Designing a minibinder for a streptococcal GNAT-family acetyltransferase

The target is a GNAT-family acetyltransferase from Streptococcus.

Target sequence: MTRNSIRNWVASYTNPNYYKWAICLKEDPEHVIGDISIVEMNESDSSCEIGYILGKNYWGRGMMTEALKAVLDFCFTQVGFQKARARYASLNPASGRVMEKAGMSYLKTITNGVERKDYVADLIYYQISREDR

Starting binder sequence: DRPRLRAIIARAAAEVLAEEGLDGRYRVKAIIFRGDPDGAIFFSVHLIDRARGNFRLVPGRAPSVDELFDQVERTLREFLRAQR

All structures and binding outcomes described here are computer predictions rather than measurements.

1. What does R56Q, in the binder's third strand, do? It leaves the modelled interaction about as strong as before. Neither arginine nor glutamine keeps steady contact with the target, which may explain why removing the charge matters so little. The starting design remains the parent, the best design so far and the base for the next trial.

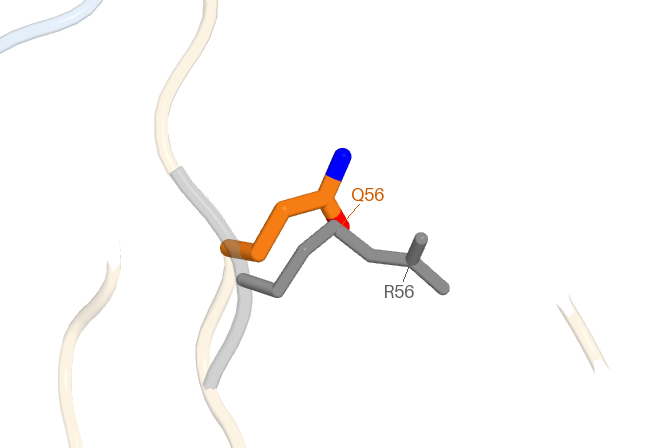
Binder swap R56Q, with the old side chain gray and the new one orange; target residues, blue in these close-ups, are too distant to be drawn here. Only one of the repeated predictions is pictured each time, with dashes for its possible hydrogen bonds; some don't hold up in repeat predictions, and the text doesn't count them.

2. How does the binder respond to I32V, F55P, L57P and E67A together? The modelled interaction gets much weaker, with no reliable bound arrangement. In the parent, I32 in the first strand rests against target E43, V79, G80 and F81, and F55 meets target P16, Y18 and Y19. L57 only grazes the target, and E67 in the second helix has no lasting contact. Prolines lack a backbone NH and could disrupt the third strand, but the trial singles out no swap. All are dropped.

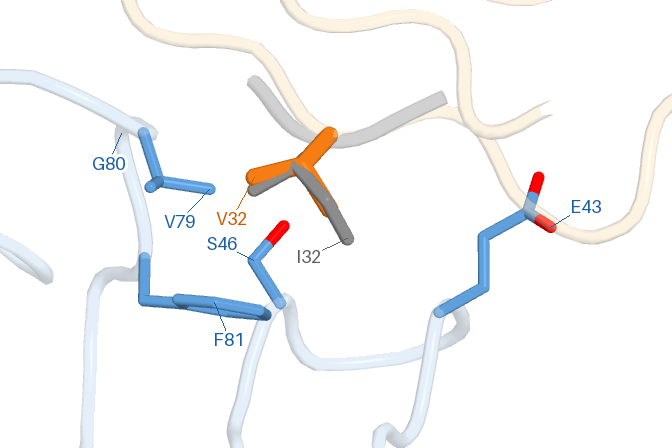
Binder swap I32V, with target E43, S46, V79, G80 and F81.

3. What about F55L alone? The modelled interaction again becomes far weaker, and the binder finds no dependable placement. Leucine is hydrophobic but smaller than the ring that lay against target P16, Y18 and Y19, so this parent may rely on that packing. The parent stays unchanged.

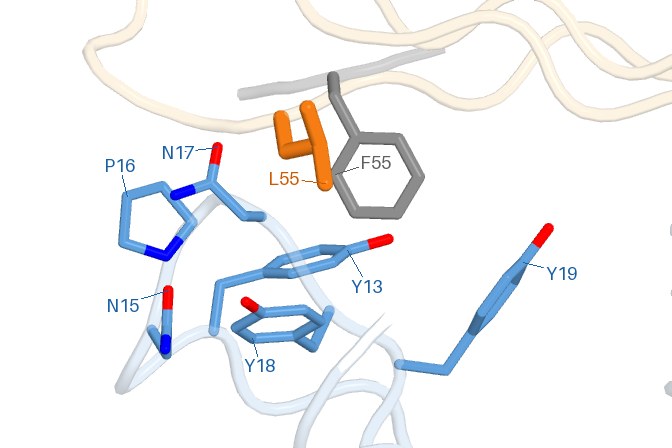
Binder swap F55L, with target Y13, N15, P16, N17, Y18 and Y19.

4. What happens when A30L, F42L, F55L and R56Q are combined? The modelled interaction gets stronger. In the first strand, L30 reaches target M41, a suitably hydrophobic partner, whereas alanine sat against target E43. In the second, L42 meets target T77 and G80, where phenylalanine covered Q78, V79 and G80. L55 merely brushes target P16, and Q56 stays clear. Binder R34 gains a hydrogen bond to the target's F81 backbone, while binder I32 leaves target E43. No swap can be credited alone, but the effect of F55L evidently depends on its company. This design becomes the parent.

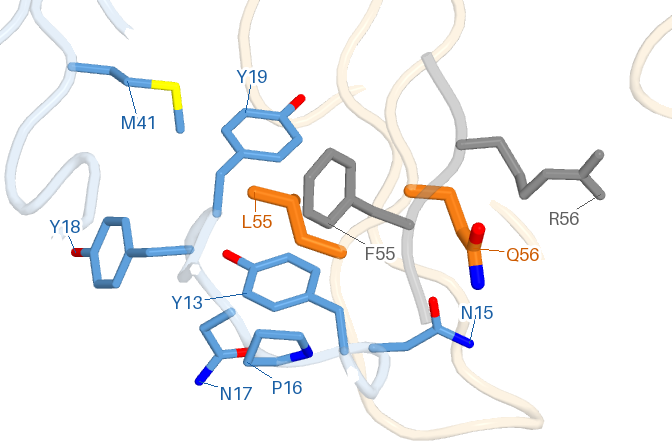
Binder swaps F55L and R56Q, with target Y13, N15, P16, N17, Y18, Y19 and M41.

5. Does L55K, in the third strand, change anything? The modelled interaction gets far weaker, leaving no trustworthy complex. L55 has only a glancing contact with target P16, so lost packing hardly explains so large a drop. A charge may be unwelcome beside this target loop. Leucine stays.

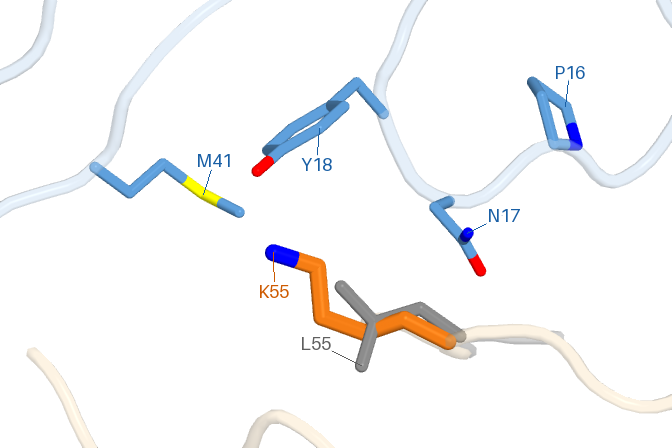
Binder swap L55K laid onto the parent's pose, with target P16, N17, Y18 and M41.

6. And Q56K, one position along? This makes the modelled interaction weaker. Neither side chain touches the target consistently, so the contacts offer no explanation. Nor is positive charge an obvious cause, since arginine and glutamine fared alike in the starting design. The parent keeps Q56.

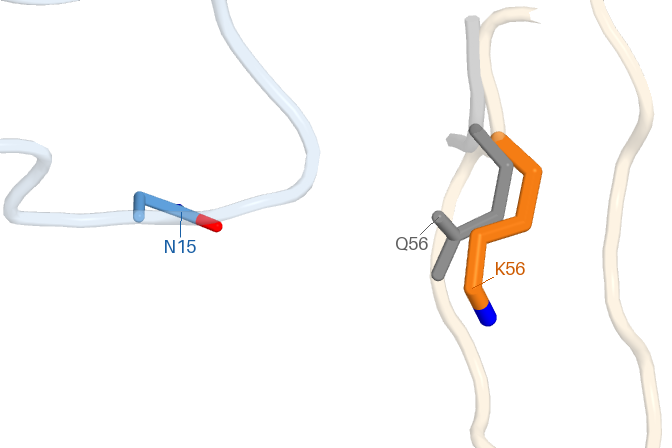
Binder swap Q56K, with target N15.

7. What comes of I32V, L42F, N54Y and L57P as a set? A weaker modelled interaction results. The shorter V32 keeps target G80 and F81 but loses S46 and V79, and F42 keeps G80 but loses T77. Y54 finds a new contact with target T14, and P57 still meets target Y19 and F74. Binder H46 and L55 pick up target V79 and M41, respectively. However, binder R2, F33 and R34 lose hydrogen bonds to the backbones of target S44, S46 and F81, in that order. Those losses may outweigh the new packing, though no individual swap can be blamed. None is carried forward.

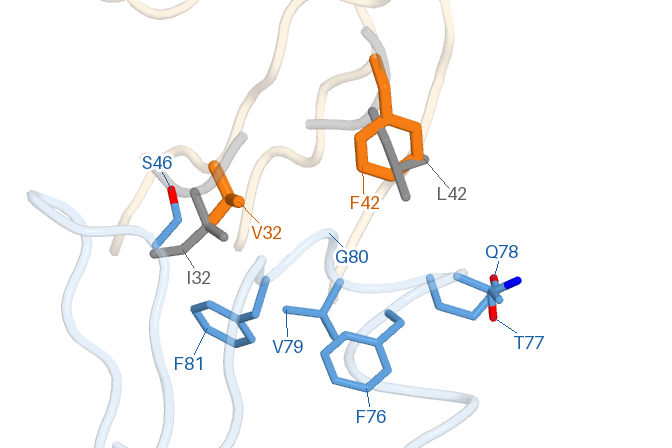
Binder swaps I32V and L42F, with target S46, F76, T77, Q78, V79, G80 and F81.

8. How does F43N, in the second strand, fare? The modelled interaction is much weaker, and no convincing bound structure emerges. Binder F43 only skims target Q78 and V79, too little to account for this. Its ring may support the binder's own fold in a way that a small polar side chain cannot. F43 is retained.

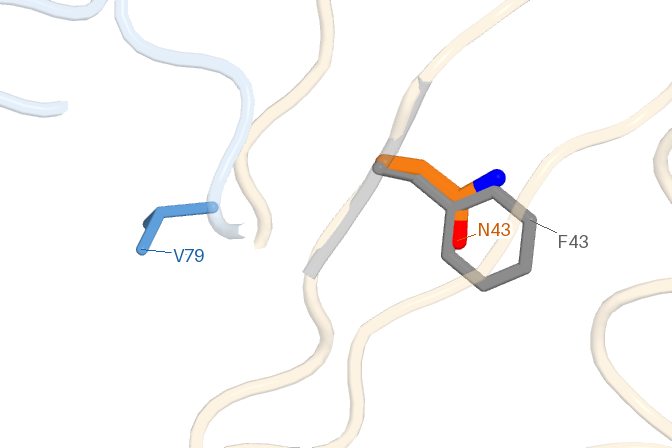
Binder swap F43N laid onto the parent's pose, with target V79.

9. What follows from R2M, I31L, F33L and R52S? The modelled interaction gets far weaker, and the binder's placement becomes uncertain. In the parent, R2 in the first helix hydrogen-bonds to target S46 and the backbones of E43 and S44, which methionine's side chain cannot replicate. Binder I31 and F33 bond through their backbones to target E43 and S46, while R52, in a loop, has no stable contact. Losing R2 is a plausible cause, but it is not tested alone. The set is discarded.

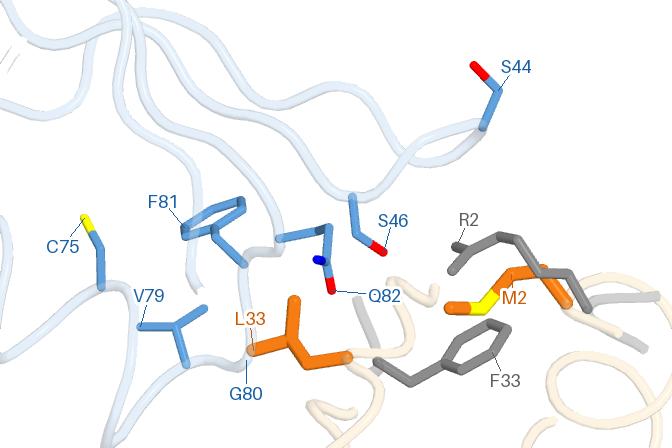
Binder swaps R2M and F33L laid onto the parent's pose, with target S44, S46, C75, V79, G80, F81 and Q82.

10. Where do L30P, F33Y, R34K and G53F lead? They give a much weaker modelled interaction, without a credible pose. The swaps affect L30's packing on target M41, the residue whose backbone bonds to target S46, and R34's hydrogen bonds to the target's F76 and F81 backbones. Binder G53 has no persistent contact. Proline could distort the first strand and lysine could miss arginine's bonds, but their effects cannot be separated here. The parent is unchanged.

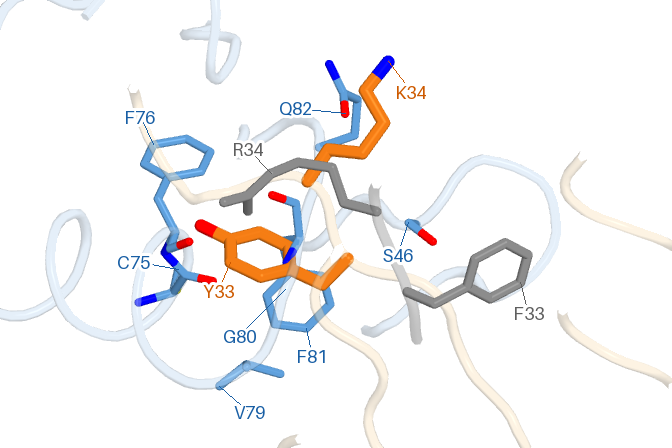
Binder swaps R34K and F33Y laid onto the parent's pose, with target S46, C75, F76, V79, G80, F81 and Q82.

11. What is the effect of H46F, in the second strand? The modelled interaction gets much stronger. Histidine lay against target Y19, whereas phenylalanine settles on target M41 and V79, and binder I48 gains contact with target P16. A large nonpolar ring probably suits that hydrophobic methionine and valine better than a polar one does. The F46 design is the new parent.

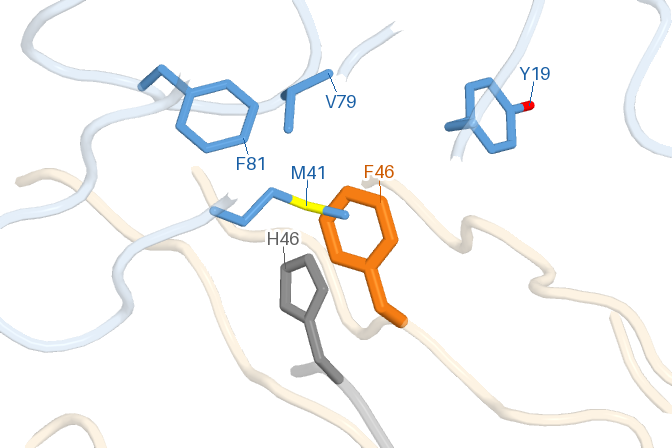
Binder swap H46F, with target Y19, M41, V79 and F81.

12. Does G53A, in the third strand, make a difference? The modelled interaction holds about steady. In this parent, G53 forms a backbone hydrogen bond with target N15, while alanine makes only light contact with target T14, N15 and P16. That bond therefore seems dispensable. With no clear gain, glycine stays.

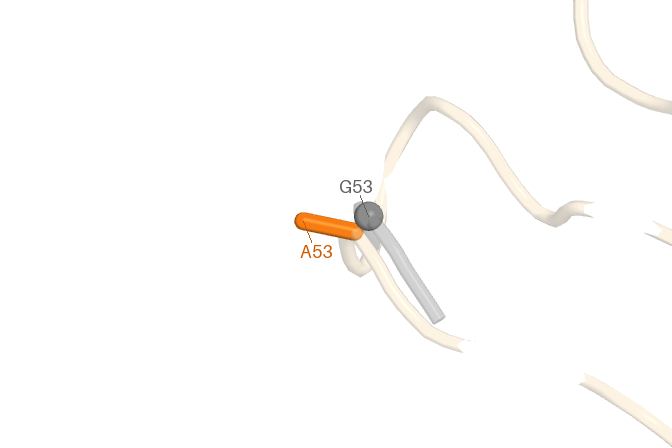
Binder swap G53A, with no target residue near enough to be drawn.

13. What if the second strand takes F46I? The modelled interaction becomes weaker. Isoleucine still touches target M41 but no longer V79. Binder I48 also loses target P16, although binder L55 gains target N17. Taken with the histidine result, this suggests that the position needs both nonpolar character and the reach of a ring. F46 remains.

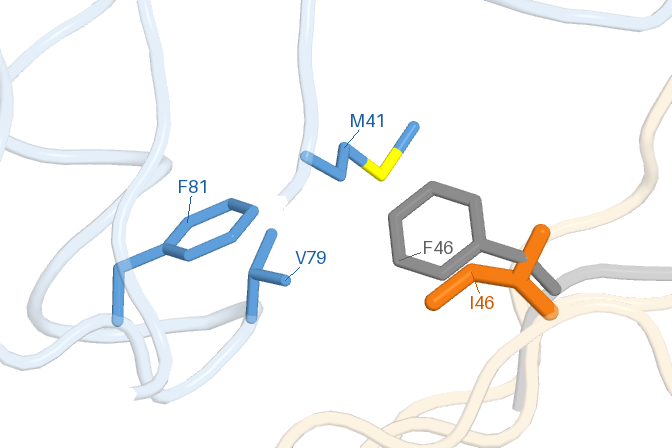
Binder swap F46I, with target M41, V79 and F81.

14. How does R34K, in the first strand, do by itself? It makes the modelled interaction far weaker. Arginine hydrogen-bonds to the backbones of target F76 and F81 and lies against Q82 and R130. Lysine rests on target G80 and R130 without those bonds, yet still carries a like charge near R130. Binder R2 loses its bond to target E43, and binder I32 and F33 lose their packing and backbone bond, respectively, with target S46. Arginine's broad guanidinium group seems to anchor the strand as charge alone cannot. The parent keeps R34.

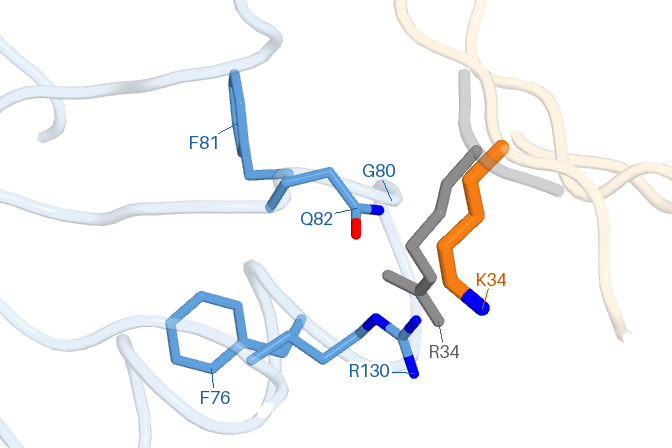
Binder swap R34K, with target F76, G80, F81, Q82 and R130.

15. What does L42F do alone, restoring the starting residue? The modelled interaction gets weaker. The ring covers target T77, Q78, V79 and G80, where leucine touches just Q78 and G80. But binder I48 shifts from target P16 to Y13, and binder L57 loses target Y19. The extra bulk may nudge the sheet out of place, so broader local contact need not help. L42 stays.

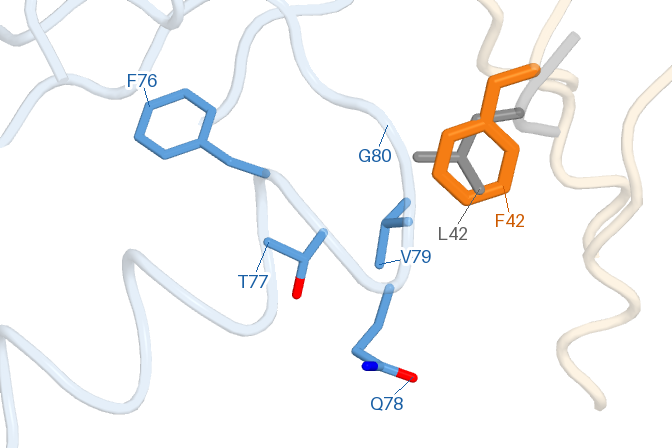
Binder swap L42F, with target F76, T77, Q78, V79 and G80.

16. What happens with I31F, in the first strand? The modelled interaction grows stronger. Phenylalanine preserves the backbone hydrogen bond to target E43 and adds packing against that residue, while binder K29 gains a hydrogen bond to the target's P16 backbone. The ring plausibly shelters the glutamate's nonpolar stem. This swap is carried forward.

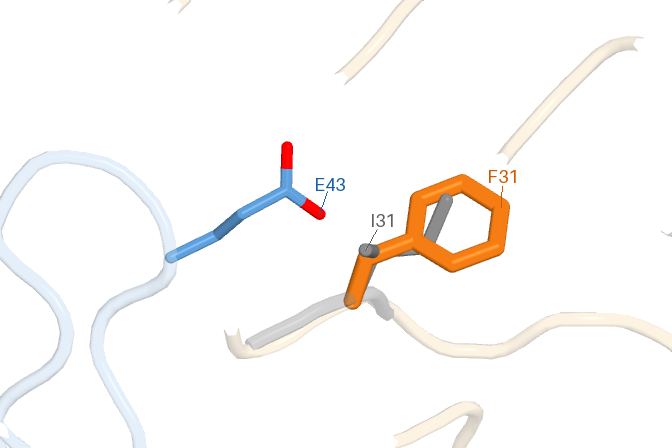
Binder swap I31F, with target E43.

The best design overall comes from trial 16 and carries A30L, I31F, F42L, H46F, F55L and R56Q. Its modelled interaction is far stronger than the starting design's, and its interface is predicted with confidence.

Final binder sequence: DRPRLRAIIARAAAEVLAEEGLDGRYRVKLFIFRGDPDGAILFSVFLIDRARGNLQLVPGRAPSVDELFDQVERTLREFLRAQR

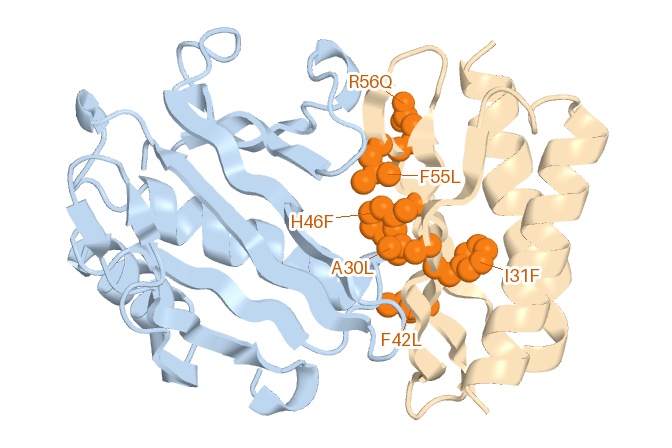
The final complex, with the target pale blue, the binder pale orange and the side chains that differ from the start as orange spheres.

For this target, the predictions favor a binder whose first strand makes backbone hydrogen bonds from positions 31 and 33 to target E43 and S46, preferably with phenylalanine at 31. Arginine is favored at 34, bonding to the target's F76 and F81 backbones. In the final model, binder R2 bonds to target E43, S44 and S46, and binder R6 and D36 form salt bridges with target E43 and R130, respectively, though none of these three is tested alone.

The predictions also favor well-fitted hydrophobic side chains: phenylalanine at binder position 46 against target M41, V79 and F81, and leucine at 42 beside target T77, Q78 and G80. Binder L30, I32 and L57 extend this packing, and I48 and L55 meet target P16. They argue against lysine at binder positions 34, 55 and 56, asparagine at 43, histidine or isoleucine at 46, and phenylalanine at 42. Strand prolines also merit caution, although they appear only in combinations, all with weaker predicted binding.